# Shaping a minibinder against a PAS domain

The binder covers a surface of β-strands and flanking loops on a PAS domain-containing protein from Nostocales. Valines and aromatic rings lie there among polar and charged side chains. The binder is a 69-residue miniprotein with three helices.

Target sequence: MNIILSKAQETNISQKKSLTRHHPSKYGVIVFDYQLQIDHINQQAQTMTGWELHEAKGKIFTEILKVVEQKTLLNLENTIISTIQERATLYFHNGILLMAKNGNMISIASSTNSFKNNQNKLTGGVIVFWEAT

Starting binder: MKKRKKSIEEIQKIQDEFSEDYIKIVKKILGIDEDDDDFIDLSKMNPEQKKEKDKAFKELLDKYEDKLN

Predicted complex (target, then binder):
């Protein structure tokens, strides 16, 4: 680590990253608890879904992250919930559409990691999702 | 111009690291030993602990959002 660059450049880099947060991250992030209720979402998740954090907090995450299979338009809520409760990880490479609050549809990919204790009980999870193309 | 998209393995590795840090934070706030395999129940948090959790989660999410980009 360059001693001359350490503190001042870390501060400048942090400010620069903070300023570029007006340009959202590529990745939406949702954190949910053991009841599948939203604990937190980042700015990109708010932008993509159309839900603000204060509106989303406490809701079941599938109320905000409404996804359908692109080819069939089948709602994937039950599949997602079942998989989270049975598995630690769920991945959709592509082929799903996010239905935003305003009715816009966005082609996305997503990865979900659920947190489970040694007794295989769900303690929470994190969802990362991003535009597929 | 957009940068290279991360592979699913890279994203899942970042999620695993987030999960580990999340669990450590929750255990610390609830007073559970890091080596303990006890069930973690967030509903046991009092309002002061919830505020501490929210602050720590914001910092954690910022860190991992940076890694995702």
């Amino acid at each position: 680590m360059n001693i001359i660059l350490s503190k001042a450049q870390e501060t400048n880099i942090s400010q620069k990253k903070s300023l570029t947060r007006h340009h959202p991250s590529k990745y939406g992030v949702i954190v949910f608890d053991y009841q599948l209720q939203i604990d937190h979402i980042n700015q990109q998740a708010q932008t993509m879904t159309g839900w603000e954090l204060h509106e989303a907090k406490g809701k079941i995450f599938t109320e905000i992250l409404k996804v359908v299979e692109q080819k069939t338009l089948l709602n994937l809520e039950n599949t997602i919930i079942s998989t989270i409760q049975e598995r630690a990880t769920l991945y959709f490479h592509n082929g799903i559409l996010l239905m935003a609050k305003n009715g816009n549809m966005i082609s996305i990919a997503s990865s979900t990691n659920s947190f489970k204790n040694n007794q295989n009980k769900l303690t929470g999870g994190v969802i990362v999702f991003w535009e597929a193309t | 111009m957009k940068k290279r998209k991360k592979s699913i393995e890279e994203i899942q590795k970042i999620q695993d690291e987030f999960s580990e840090d999340y669990i450590k934070i929750v255990k610390k706030i609830l007073g559970i030993d890091e080596d303990d395999d006890d069930f973690i129940d967030l509903s046991k948090m009092n309002p002061e602990q919830k505020k501490e959790k929210d602050k720590a989660f914001k910092e954690l999410l910022d860190k991992y959002e940076d890694k995702l980009n």

Every structure and every effect on binding here comes from computational prediction, and none is measured. Each candidate is made from the incumbent, the best design so far, and compared with it. Mutations are always in the binder.

## 1. R4Y and L68D

What happens with R4Y in the N-terminal loop and L68D in helix 3?

Result: Predicted binding is far weaker, with no reliable placement of the binder. R4 has no steady contact, whereas L68 rests on target Y27 and V128. A charge against that hydrophobic patch is the likelier problem, though neither mutation is isolated.

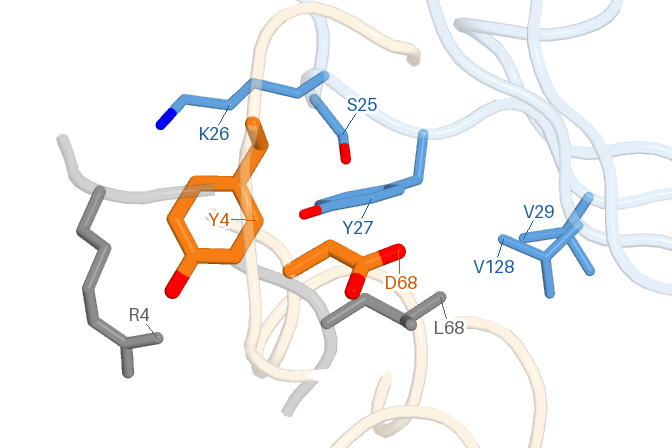
L68D and R4Y overlaid on the incumbent's pose near target K26, Y27 and V128, with old side chains gray, new ones orange and target residues blue. These views use one predicted model apiece and draw its polar contacts as dashes; a bond that most other predictions lack is treated as absent in the text.

## 2. K3R and S19A

How does the loop mutation K3R fare alongside S19A in helix 1?

Result: The candidate comes out behind in the prediction, its pose uncertain. K3 bonds to target K26 through its backbone, which arginine could also do. S19 touches target F115 and hydrogen-bonds to N113, so its missing hydroxyl may matter more.

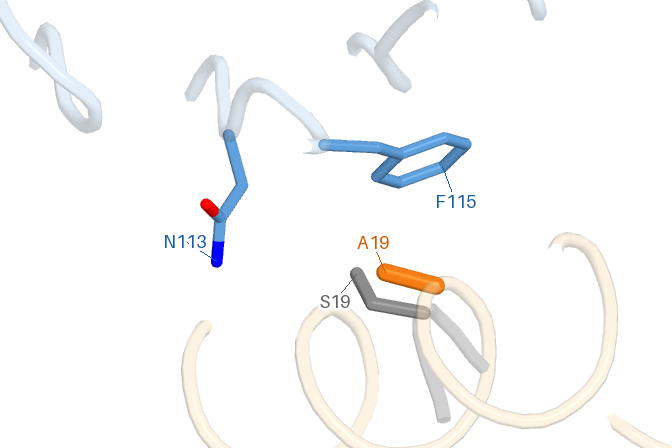
S19A beside target N113 and F115.

## 3. Q15A

What does Q15A do in helix 1?

Result: It is expected to give a weaker binder, and no trustworthy pose emerges. Q15 nestles among target S111, N113, V126 and V128, hydrogen-bonding to the S111 side chain and the backbones of S111 and V126. Alanine presumably lacks both the reach and the polar tip for this site.

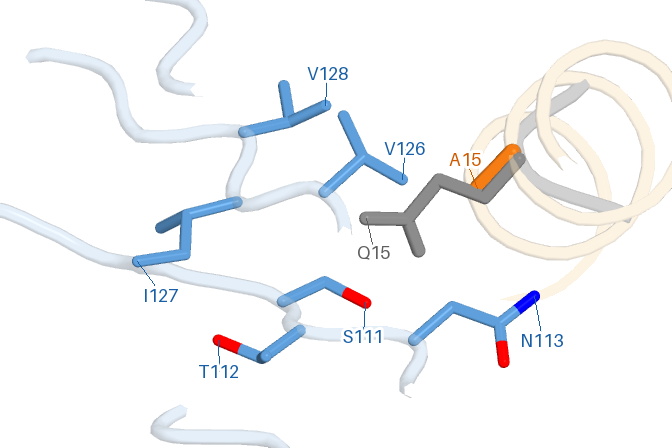
Q15A overlaid on the incumbent's pose among target S111, N113, V126 and V128.

## 4. Y22D

Further along helix 1, what follows from Y22D?

Result: Predicted binding weakens greatly, leaving the binder's position unresolved. Y22 lies against target V31 and F115, nonpolar neighbors that probably suit a ring much better than a short, charged side chain.

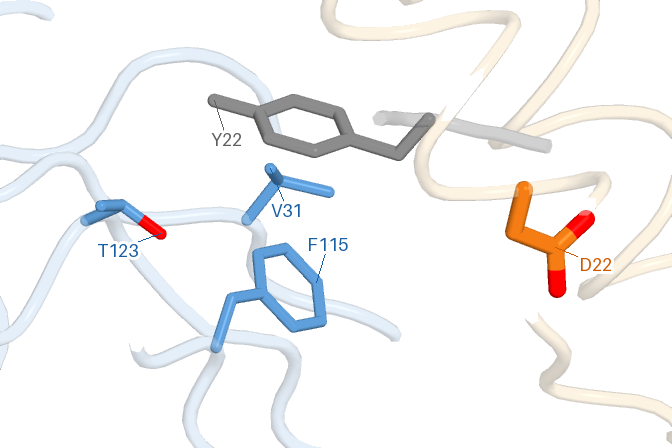
Y22D overlaid on the incumbent's pose near target V31, F115 and T123.

## 5. Q15S and F18Q

How do Q15S and F18Q, a helical turn apart, perform together?

Result: They fall behind in the prediction and yield no dependable pose. Serine may be too short for Q15's hydrogen bonds, while F18Q removes a ring covering target V31, F115 and V126. Either could contribute.

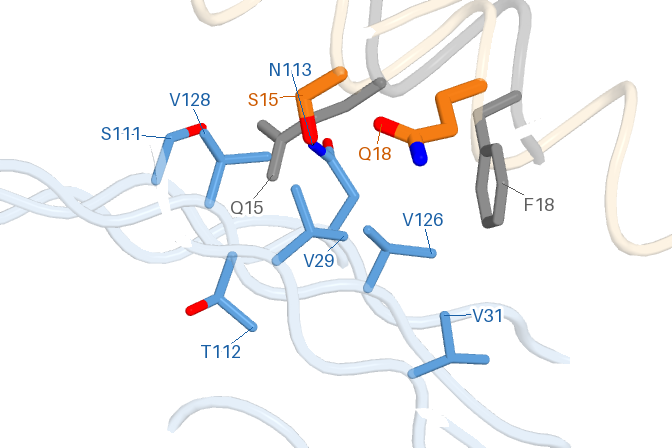
Q15S and F18Q near target V31, S111, N113 and V126.

## 6. I40T and L61V

What comes of I40T in helix 2 with L61V in helix 3?

Result: Predicted binding is far stronger, and both mutations carry forward. Position 40 leaves target T123 and only grazes other residues. V61 retains target V29 and H40 but releases N42. Meanwhile, binder Y22 gains target G124 and a hydrogen bond to the T123 backbone, and binder K58 meets target H40. Smaller side chains may let the helices settle better, but neither mutation can be credited alone.

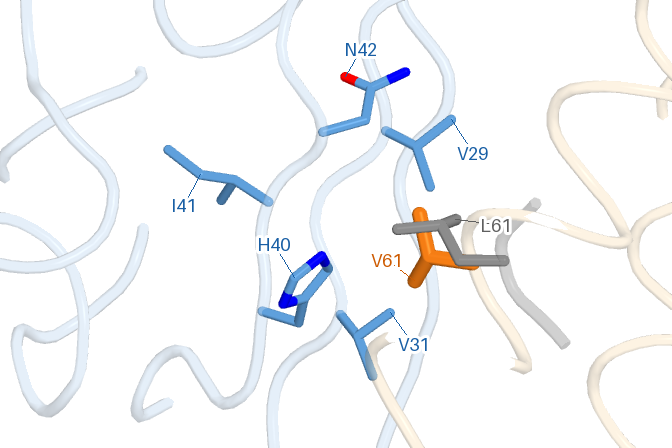
L61V beside target V29, H40 and N42.

## 7. K5Y

How does K5Y in the N-terminal loop compare?

Result: It comes out ahead in the prediction and becomes the incumbent. K5 only brushes target K26 and T133, whereas Y5 lies against K26, Y27 and W130. Binder R4 also gains a backbone hydrogen bond to target K26. The ring plausibly anchors the loop on this aromatic patch.

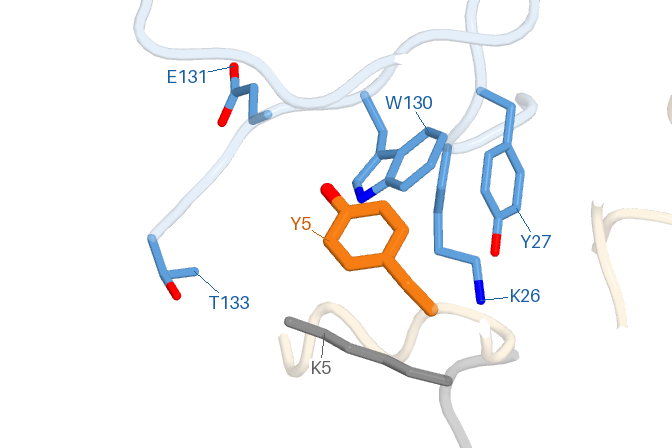
K5Y beside target K26, Y27 and W130.

## 8. N69D

What is the effect of N69D at the C-terminus?

Result: Predicted binding is about the same, so the incumbent stays. Similar in shape to asparagine, aspartate keeps the hydrogen bonds to target S25 and the K26 backbone.

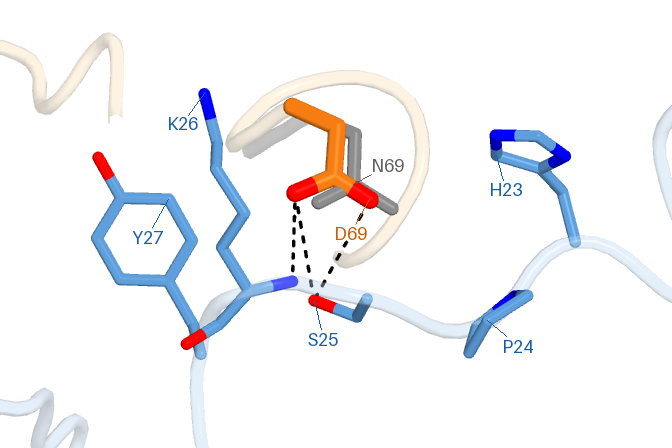
N69D beside target S25 and K26.

## 9. V26L and F57L

Where do V26L in helix 1 and F57L in helix 3 leave the design?

Result: This is expected to be a stronger binder, and both mutations are kept. L26 just reaches target T123, while V26 has no steady partner. L57 touches target D39 as phenylalanine does. Binder Y22 switches its hydrogen bond from the target's T123 backbone to D39. Repacking may help, but the contacts single out neither mutation.

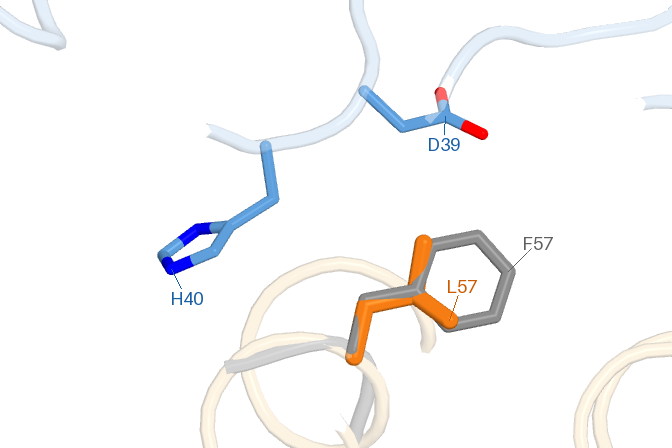
F57L beside target D39 and H40.

## 10. L42E and N69D

What if L42E in helix 2 accompanies N69D?

Result: The prediction is roughly level, and neither is adopted. The pose shifts, and position 42 trades target T123 for Y34, bringing its negative charge near target D33 and D39. D69 preserves the terminal contacts. Why the apparent repulsion costs so little is unclear.

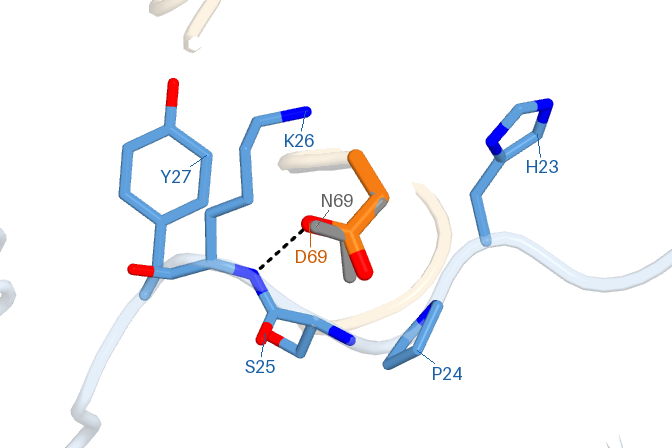
N69D near target P24, S25 and K26.

## 11. S19G and N69D

How does S19G in helix 1 combine with N69D?

Result: The pair lands far behind in the prediction, without a credible pose. N69D alone is neutral in candidate 8, which points to S19G. Glycine removes the side chain touching target F115 and may loosen the helix. Candidate 2 also suggests that trimming this serine is costly.

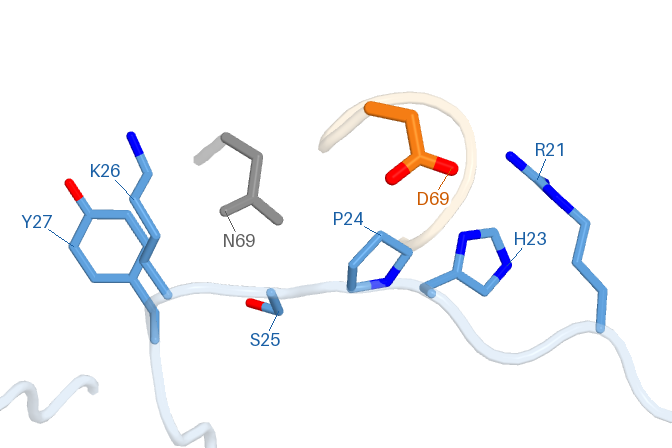
N69D overlaid on the incumbent's pose near target R21, S25 and K26.

## 12. R4K and F39N

What do R4K in the loop and F39N in helix 2 change?

Result: Predicted binding hardly moves, and the incumbent stands. K4 maintains the backbone bond to target K26. Position 39 gives up target T123 and merely skims Q119, suggesting that its ring contributes little.

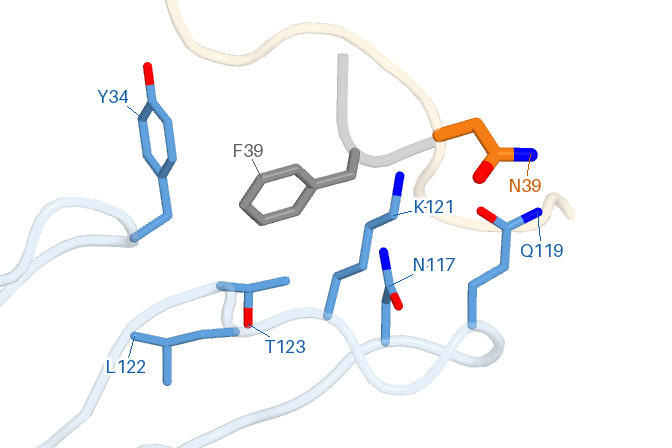
F39N near target Q119 and T123.

## 13. R4K and N69D

What happens when R4K and N69D alter both ends of the chain?

Result: The prediction is essentially a tie, so neither is kept. D69 adds a salt bridge to target R21 and binder I11 reaches target Y27, but K4 loses the bond to target K26. These changes may cancel, or each may be worth little.

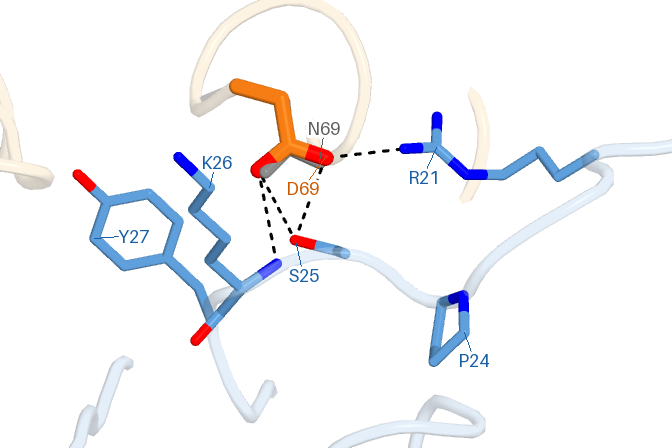
N69D with target R21, S25 and K26.

## 14. I8T and Q12D

How do I8T and Q12D fare early in helix 1?

Result: Predicted binding is weaker. T8 still meets target Y91, and position 12 remains only lightly in touch with target T89 and S111. However, binder I11 loses target V128, and binder Q15 loses its bond to the target's V126 backbone. Both new residues favor helices less, which may unsettle this stretch.

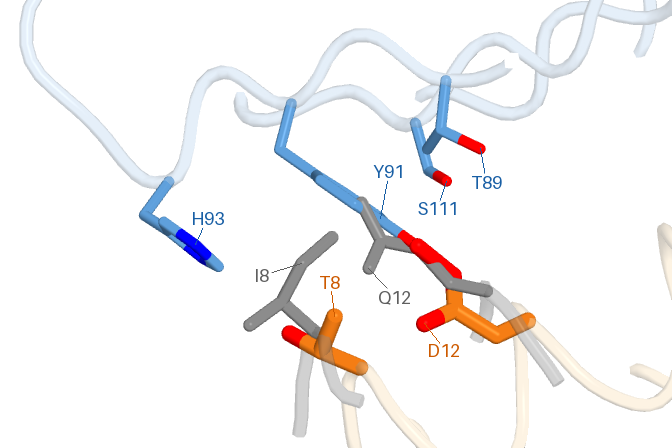
I8T and Q12D near target T89, Y91 and S111.

## 15. L68K

What does L68K do at the end of helix 3?

Result: A much weaker binder is expected. Leucine's contacts with target Y27 and V128 vanish, and lysine finds no lasting partner. The pose shifts, separating binder V61 from target V29 and binder N69 from target S25. Together with candidate 1, this suggests that the patch disfavors either charge.

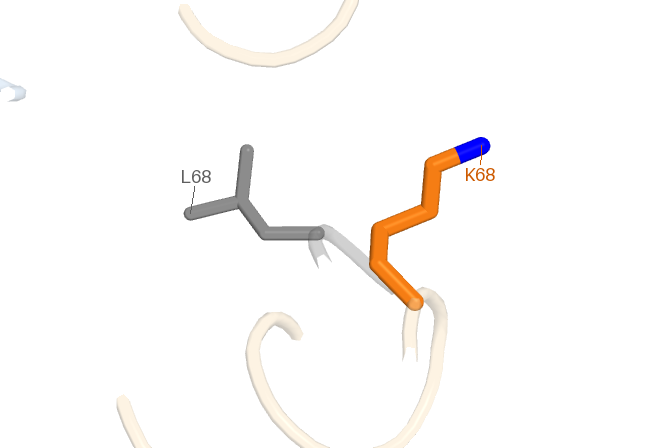
L68K, with the old binder overlaid on the new pose and no target residue close enough to draw.

## 16. N69D

How does N69D perform alone, now that V26L and F57L are present?

Result: It comes out about even in the prediction and is not retained. The bonds to target S25 and K26 persist, and binder I11 picks up target Y27 without evident benefit.

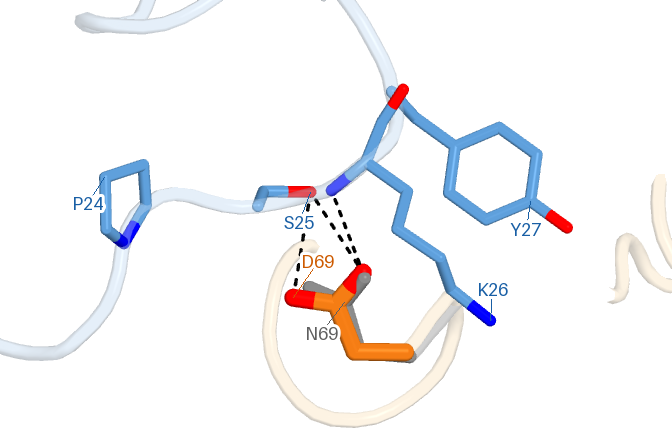
N69D beside target S25, K26 and Y27.

## 17. R4K and D37E

What follows from the loop mutations R4K and D37E?

Result: Predicted binding is practically unchanged, leaving the incumbent in place. K4 still bonds to target K26. E37 stays against target N118 and adds a backbone-to-backbone hydrogen bond there, perhaps offset by binder L42 leaving target T123.

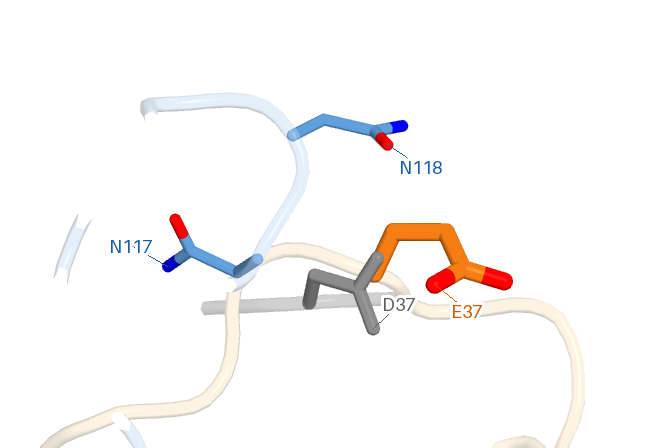
D37E beside target N117 and N118.

## 18. I11W and Q15W

How does helix 1 respond to I11W with Q15W?

Result: The candidate trails far behind in the prediction. W11 keeps target V128 and W130 and adds Y91 and S111. W15 retains glutamine's neighbors but loses the bonds to the target backbone at S111 and V126. Binder R4 and Y5 also lose their hold on target K26. The bulky rings probably disrupt more than their extra packing repays.

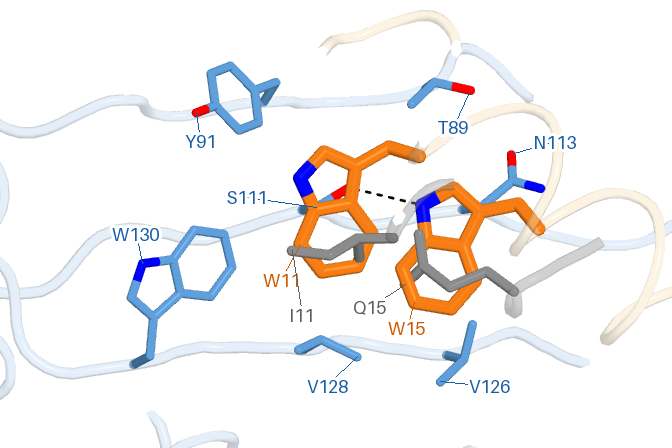
I11W and Q15W among target Y91, S111, V126, V128 and W130.

## 19. V61I and N69M

What is the outcome of V61I in helix 3 with N69M?

Result: Predicted binding is much weaker. I61 keeps target H40 but exchanges V29 for V31. M69 touches target S25 without the hydrogen bonds to S25 and K26. Lost polar bonds, added bulk at position 61, or both could be responsible.

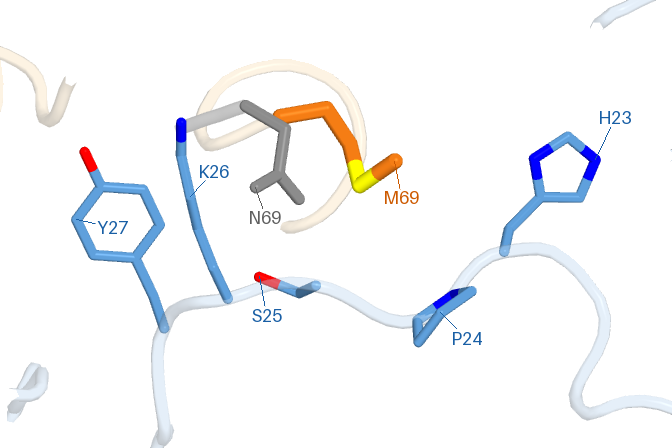
N69M beside target S25 and K26.

## The overall best design

Candidate 9 is the final incumbent. It carries K5Y, V26L, I40T, F57L and L61V, and its predicted binding is far stronger than the starting design's, with a confidently modelled interface.

Final binder: MKKRYKSIEEIQKIQDEFSEDYIKILKKILGIDEDDDDFTDLSKMNPEQKKEKDKALKELVDKYEDKLN

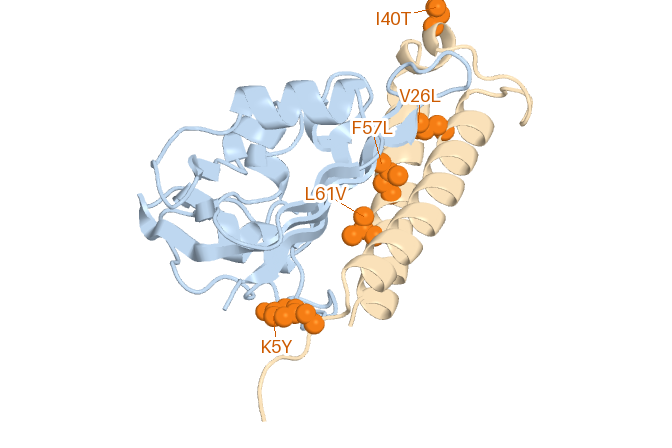
The whole final complex, with the target pale blue, the binder pale orange and side chains that differ from the start as orange spheres.

## What this target wants from a binder

The predictions favor a first helix that lays I11, F18 and Y22 over target V31, F115, V126, V128 and W130, with I8 against target Y91. Within this largely hydrophobic face, they favor glutamine at 15 to reach the target backbone and serine at 19.

Around that helix, the preferred binder has tyrosine at 5 beside target Y27 and W130, and leucine at 68 on target Y27 and V128. Asparagine or aspartate at 69 supplies hydrogen bonds to target S25 and K26. A compact valine at 61 is favored together with T40, as is L57 together with L26.

Binder positions 4, 37, 39 and 42 tolerate some change. The predictions argue against charge at 22 or 68 and against shortening Q15. Evidence from paired mutations also discourages glycine at 19, T8 with D12, tryptophans at 11 and 15, and I61 with M69.